Tuning a nanobody against the ribonuclease VapC

The target is the ribonuclease VapC from Pseudomonadota: MKYLLDTNVFREIGKTAPHENVVAWLKGVDDADIAISALTVREVTKGVAKFRARKQDIAQEIERRVAATFDAFVDRILPVDRDVAALWGNLLADSEKHIDDTGIAATARVHGLVLVTRTSAI

The starting binder is a nanobody: QVQLQESGGGLVQPGGSLRLSCIASGRTFGIYEMGWFRQVPGKERTFVSGILWKSGIIYYVNSVKGRFTISRDRAKNTVYLQMNSLKPEDTAVYYCAAEEIIKRTRYWGQGTQVTVSS

Structure prediction before any mutation:
């Protein structure tokens, strides 16, 4: 396990029209080497729930794609445990501007993973 | 690469039943969903039913709920579609699909014709 995907890169997996550079990167890595944070699960689940409230007919397909993607990561979803929460709290002492992104960065750091953003996937 | 082989199509009367099967072979390691699509001439393939390979969560398009049942045999890399109470509007070529969700790659079978008519 080498990489932690940020939420924006993870969302590209389920998009109809993803950025081609992200798709190319995903095809070039072993699925076993990529992980996501439980914070990504929370953010994606929140987005799907909000979308369902507006567009029920389309929501079923999106919900299926999201569920399939979570199923593919079921053994590689990293929790916010004590060590992650402690590092995250220390980092937030400097700035609360990007709370969730800081938590994902703390997760990558605790586990010795390379954080993959849309820019770094190029 | 993954090869998919469908079987079980045919001609049946309205109200009748058919059971489709699809066997996956080759490099199936990265397949996280299998399912069925159908196509009427002149239109795009449309989703019918799918099953998530690890969790077993099942999805159906609304027009087949209560009539069609998807199931799997993980040991044989096989997915089934039991089609009951068939209607003329179910007439289509049925395609098995397998998804490498993370790689965004979908594999298709050759299709099997289902015809519901008097």
């Amino acid at each position: 396990m080498k990489y932690l995907l940020d939420t924006n890169v993870f969302r590209e997996i389920g998009k109809t029209a993803p950025h081609e550079n992200v798709v190319a990167w995903l095809k070039g890595v072993d699925d076993a080497d990529i992980a996501i944070s439980a914070l990504t699960v929370r953010e994606v689940t929140k987005g799907v729930a909000k979308f369902r409230a507006r567009k029920q007919d389309i929501a079923q397909e999106i919900e299926r794609r999201v569920a399939a993607t979570f199923d593919a990561f079921v053994d590689r979803i990293l929790p916010v445990d004590r060590d992650v929460a402690a590092l995250w709290g220390n980092l937030l002492a400097d700035s609360e501007k990007h709370i969730d992104d800081t938590g994902i960065a703390a997760t990558a750091r605790v586990h010795g993973l390379v954080l993959v953003t849309r820019t770094s996937a190029i | 690469q993954v090869q998919l082989q469908e079987s079980g199509g045919g001609l049946v009367q309205p109200g009748g039943s058919l059971r489709l099967s699809c066997i996956a072979s080759g490099r199936t390691f990265g397949i996280y969903e299998m399912g069925w699509f159908r196509q009427v001439p002149g239109k795009e393939r449309t989703f019918v039913s799918g099953i998530l390979w690890k969790s077993g969560i099942i999805y159906y398009v609304n027009s087949v709920k209560g009539r069609f049942t998807i199931s799997r045999d993980r040991a044989k890399n096989t997915v089934y579609l039991q089609m009951n109470s068939l209607k003329p509007e179910d007439t289509a070529v049925y395609y098995c699909a397998a998804e490498e969700i993370i790689k965004r790659t979908r594999y298709w079978g050759q299709g099997t014709q289902v015809t519901v008519s008097s």

The site spans the target's helix from Gln60 to Phe73, the loop after it, and parts of the stretch from Glu12 to Ile34. Residues are numbered sequentially along each chain, without an antibody numbering scheme. All structures and binding effects here come from computation, and none from laboratory measurement. Each variant changes one binder residue and is compared with the parent sequence, meaning the best design so far.

Does Y32S raise, lower or preserve binding to the target? It is predicted to raise it. Tyr32 in CDR1 rests on the target's Ala72, whereas serine only grazes Asp71 and Ala72. Elsewhere, the binder's Glu99 gains a salt bridge to the target's Arg65, and its Arg104 a hydrogen bond to the backbone of Glu12. A smaller residue may let CDR3 settle more closely. This variant becomes the parent sequence.

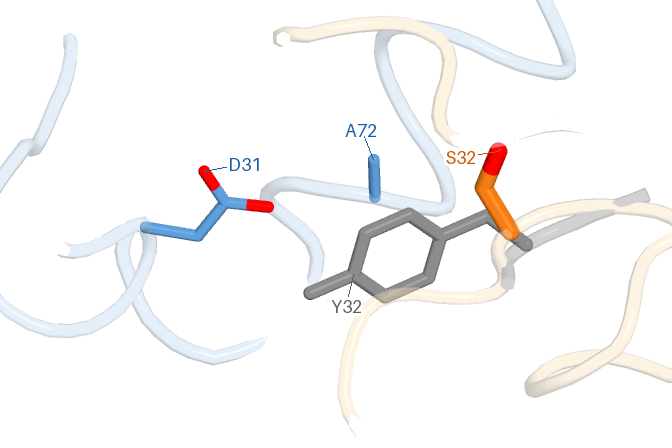
Y32S beside the target's Asp31 and Ala72, with the old side chain in gray, the new one in orange and target residues in blue. Throughout, dashed lines are the polar contacts of just the one model drawn; the text counts only contacts that most of the models share.

Would you keep S32R or drop it? Drop it; predicted binding suffers badly. Arginine restores contact with the target's Ala72, and the binder's Lys54 gains a salt bridge to Asp75, but Arg104 loses its bond to the target's Glu12. Since serine outperforms both tyrosine and arginine, bulk seems unwelcome here.

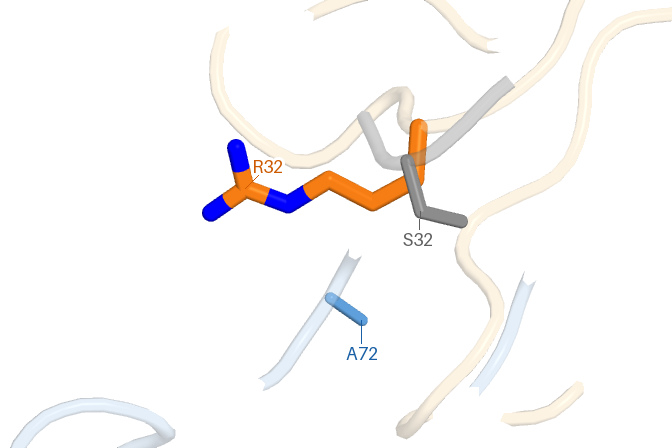
S32R beside the target's Ala72.

Could L52D boost affinity for the target? No, the prediction is that it reduces binding. Leu52 in CDR2 lies against the target's Ala67, Ala68 and Asp71, while aspartate holds no lasting contact. The binder's Lys54 and Ser55 also lose their backbone hydrogen bonds to Asp71. A negative charge probably suits neither the nonpolar alanines nor their acidic neighbor, and Leu52 stays.

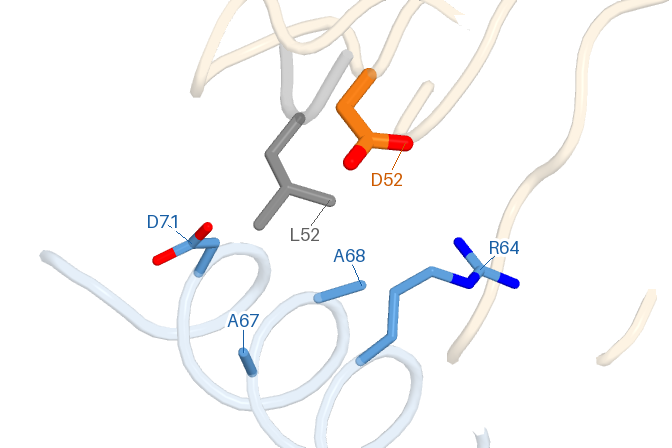
L52D with the target's Arg64, Ala67, Ala68 and Asp71.

Can you tell whether K54N improves or worsens binding? Neither; it looks neutral in the model. Asparagine retains this CDR2 position's backbone hydrogen bond to the target's Asp71, adds a bond to that residue's backbone and touches Val74. It also removes a positive charge near the target's Arg76. These apparent gains bring no clear benefit, so the parent sequence keeps Lys54.

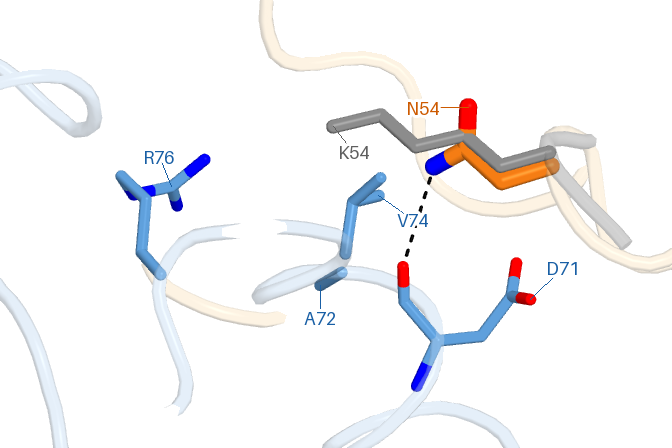
K54N with the target's Asp71, Ala72, Val74 and Arg76.

Is binding raised, lowered or preserved by Y59F? It is raised, according to the prediction. Both rings sit against the target's Arg64, so the contacts do not explain the gain. One possibility is that the tyrosine hydroxyl at this CDR2 position is costly to shield from water. Phe59 is carried forward.

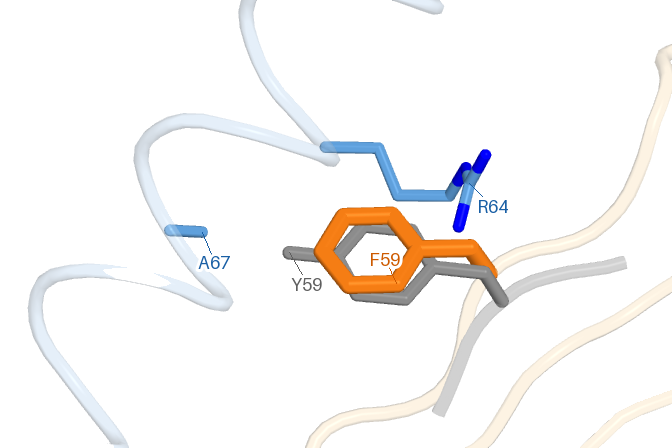
Y59F beside the target's Arg64 and Ala67.

Should S55G be kept or dropped? Dropped, as computed binding suffers. Ser55 in CDR2 hydrogen bonds to the target's Asp71 through both backbone and side chain, and glycine keeps only the backbone bond. It offers no replacement contact and may also loosen the loop.

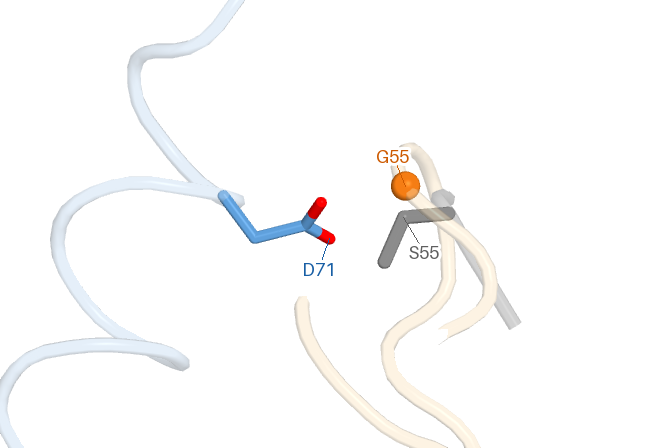
S55G beside the target's Asp71.

Could I102H strengthen the interaction? No, it is expected to weaken it greatly. Ile102 in CDR3 nestles among the target's Asp31, Ile34, Ala72 and Phe73. With histidine, the model finds no reliable way to place the binder, so there are no new contacts to interpret. A polar ring plausibly fits this largely hydrophobic pocket poorly, and the change is discarded.

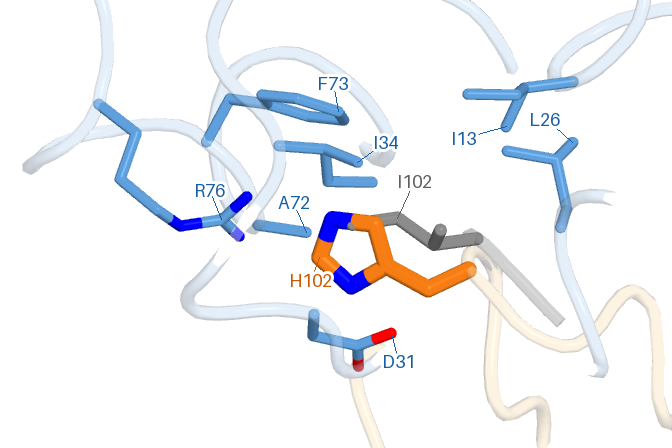
I102H with the target's Ile13, Leu26, Asp31, Ile34, Ala72, Phe73 and Arg76.

Does L52M improve or worsen binding? It improves predicted binding. Methionine covers the target's Ala67, Ala68 and Asp71 just as leucine does, but its flexible, nonpolar chain may let the neighbors fit better. The binder's Trp53 gains a backbone hydrogen bond to Asp71, while Glu33 and Phe59 add packing against the target's Arg64 and Glu63, respectively. CDR3 gives up a little contact, and Met52 joins the parent sequence.

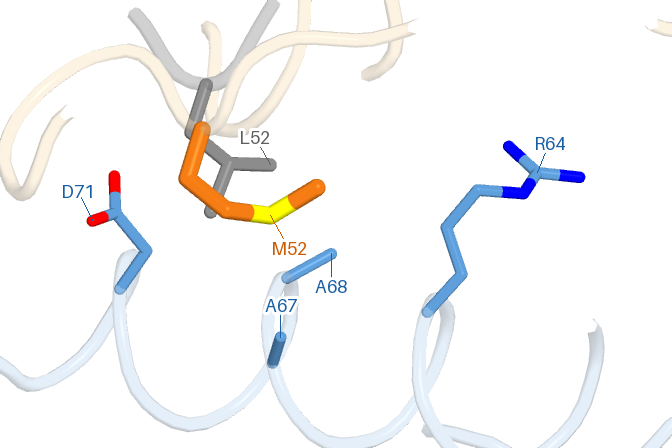
L52M with the target's Arg64, Ala67, Ala68 and Asp71.

Will R104N raise, lower or preserve binding? The model suggests it preserves it. Arg104 in CDR3 hydrogen bonds to the target's backbone at Ile13, Lys15 and Thr16, but also brings positive charge near Arg65. Asparagine sheds both the bonds and the repulsion while still touching the target's Pro18 and Val23. The effects may cancel, and Arg104 remains.

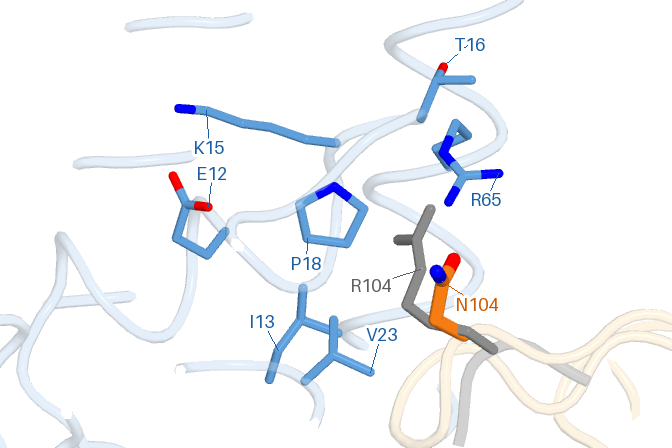
R104N with the target's Glu12, Ile13, Lys15, Thr16, Pro18, Val23 and Arg65.

Would you keep or drop S55K? Either would do; predicted binding hardly shifts. Lysine keeps the backbone bond to the target's Asp71 and trades serine's side-chain bond for packing on Val74. That contact may supply the compensation glycine lacks. The parent sequence is unchanged.

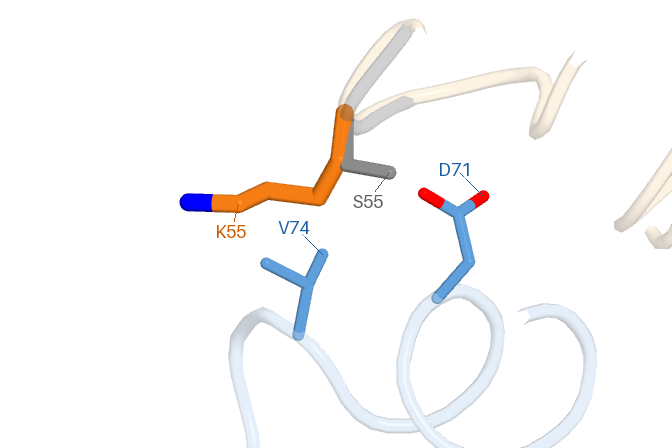
S55K beside the target's Asp71 and Val74.

Could R106L boost affinity? No, binding is expected to stay level. Arg106 in CDR3 sits near the target's Arg64 and Arg65, which share its charge. Leucine removes that pairing but finds no stable contact of its own. The repulsion seems to cost little, and the change is not adopted.

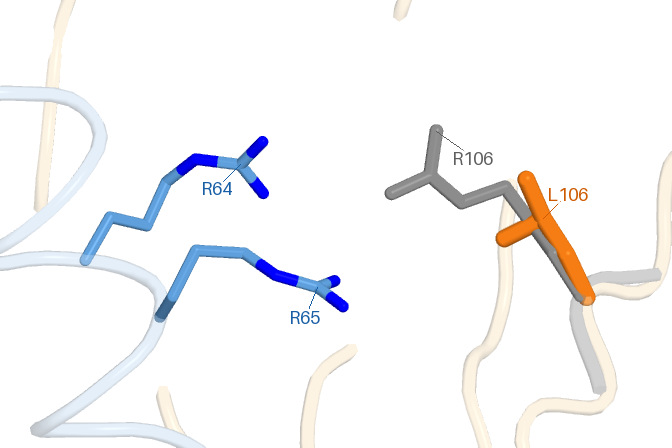
R106L near the target's Arg64 and Arg65.

Can you say whether E99R improves or worsens binding? It worsens it in the model. Glu99 in CDR3 forms a salt bridge with the target's Arg65, whereas arginine puts a positive charge beside both Arg64 and Arg65. The binder's Ile101 also loses its hold on the target's Ile13 and Arg65. Swapping attraction for repulsion probably displaces the loop, so Glu99 stays.

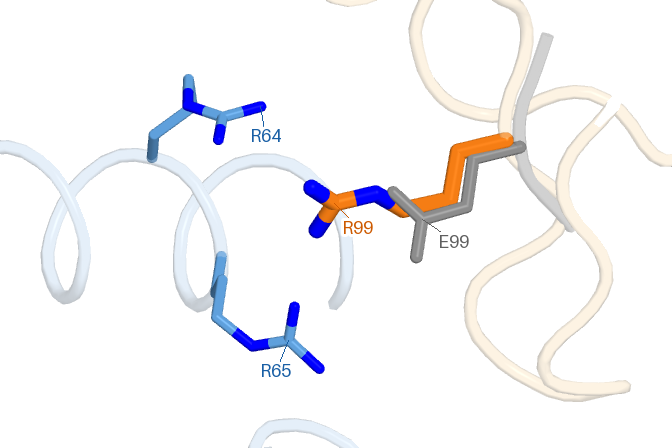
E99R near the target's Arg64 and Arg65.

Does I102Y raise, lower or preserve binding? It lowers predicted binding sharply. Tyrosine still meets the target's Asp31, Ala72 and Phe73 and adds a hydrogen bond to Arg76, but it misses Ile34. Next door, the binder's Ile101 comes away from the target's Ile13, Arg65 and Ala68. Together with the histidine result, this suggests a pocket better shaped for a branched aliphatic chain than for a ring. Ile102 is retained.

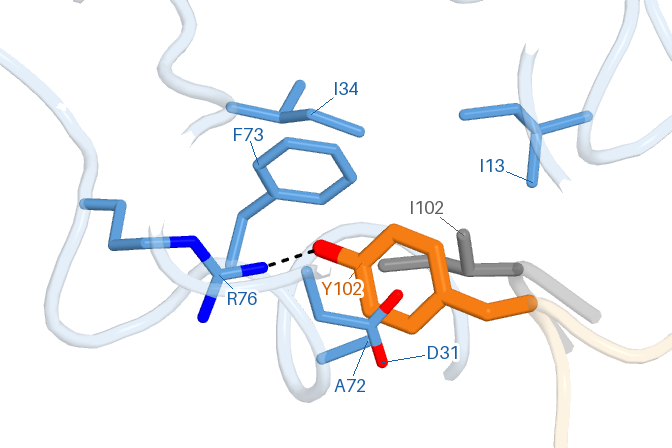
I102Y with the target's Ile13, Asp31, Ile34, Ala72, Phe73 and Arg76.

Is S55L one to keep or to drop? Keep it; computed binding improves. Leucine gives up serine's side-chain hydrogen bond but preserves the backbone bond to the target's Asp71, and it lies across Phe70, Asp71 and Val74. Covering this nonpolar patch seems to be worth more than the lost bond, and more than lysine's narrower contact with Val74. Leu55 enters the parent sequence.

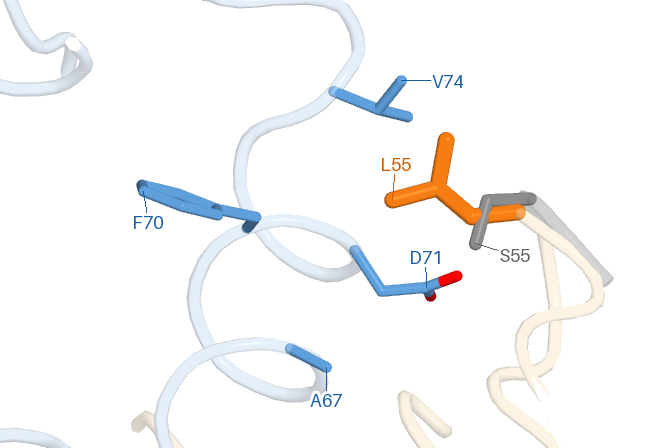
S55L with the target's Ala67, Phe70, Asp71 and Val74.

Might F59M boost affinity? No, a large loss is predicted. Phe59 now spans the target's Glu63, Arg64 and Ala67, while methionine reaches only Arg64. The binder's Glu33 and Phe47 stop packing on that arginine, and its Leu55 leaves the target's Phe70. A flat, rigid ring appears to support this whole area, so Phe59 stays.

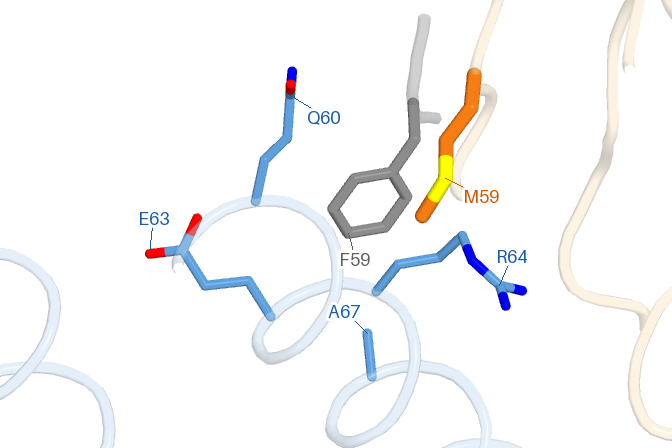
F59M with the target's Gln60, Glu63, Arg64 and Ala67.

Can you tell whether R104F improves or worsens binding to the target? Neither; the prediction is about the same. Phenylalanine exchanges arginine's hydrogen bonds to the target backbone for nonpolar contact across Ile13, Pro18, Val23 and Leu26. Meanwhile, the binder's Lys103 loses its bond to the backbone of the target's Lys27. Arginine, asparagine and phenylalanine fare alike, suggesting a tolerant position, and the parent sequence keeps arginine.

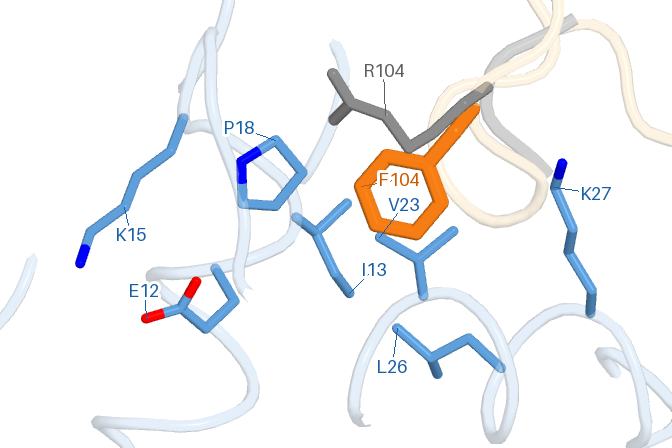
R104F with the target's Glu12, Ile13, Lys15, Pro18, Val23, Leu26 and Lys27.

Is binding raised, lowered or preserved by E33L? It is lowered greatly in the model. Glu33 in CDR1 both leans on the target's Arg64 and forms a salt bridge with it. Leucine touches Ala68 instead, which probably cannot make up for leaving the arginine without its acidic partner. The change is rejected.

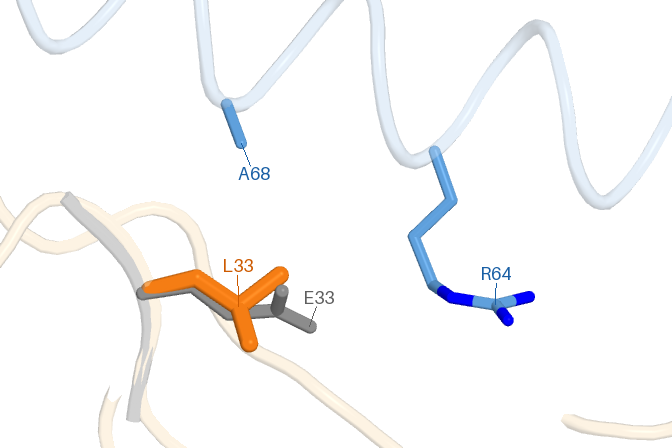
E33L beside the target's Arg64 and Ala68.

Would you keep K103Q or drop it? Drop it; predicted binding suffers. Lys103 in CDR3 forms a salt bridge with the target's Asp31 and hydrogen bonds to the backbone of Leu26, Lys27 and Val29. Glutamine manages only a hydrogen bond to Asp31, and the binder's Ile102 slips off the target's Ile34. Lysine's reach and charged tip appear well matched to this cluster of oxygen atoms.

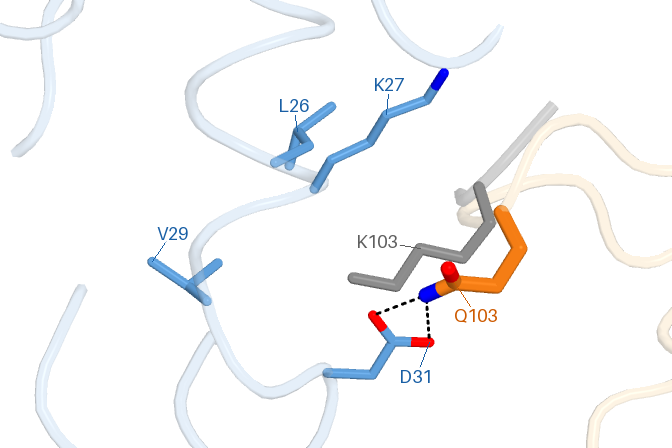
K103Q with the target's Leu26, Lys27, Val29 and Asp31.

The best design overall is Y32S/L52M/S55L/Y59F, which is predicted to bind far better than the starting nanobody and has a confidently modelled interface. Its sequence is: QVQLQESGGGLVQPGGSLRLSCIASGRTFGISEMGWFRQVPGKERTFVSGIMWKLGIIFYVNSVKGRFTISRDRAKNTVYLQMNSLKPEDTAVYYCAAEEIIKRTRYWGQGTQVTVSS

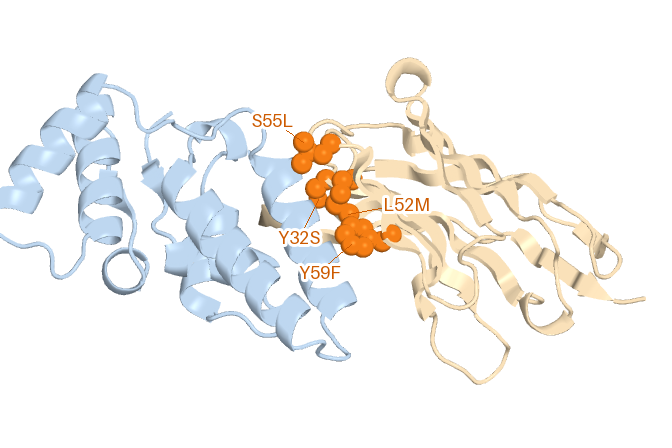
The final complex, with the target in pale blue, the binder in pale orange and side chains that differ from the start as orange spheres.

For this target, the predictions favor a nonpolar CDR2 face along the helix: methionine at binder position 52, leucine at 55 and phenylalanine at 59, with backbone hydrogen bonds from positions 53 to 55 to the target's Asp71. They also favor a small side chain at binder position 32, and isoleucine at 102 in the pocket by the target's Ile34 and Phe73. Complementary charges complete the interface, with the binder's Glu33 facing the target's Arg64, Glu99 facing Arg65 and Lys103 facing Asp31.

Binder positions 54, 104 and 106 accept the changes tried with little predicted effect. The predictions argue against bulk at 32, an acid at 52, glycine at 55, methionine in place of the ring at 59, histidine or tyrosine at 102, and removing or reversing the paired charges at 33, 99 and 103.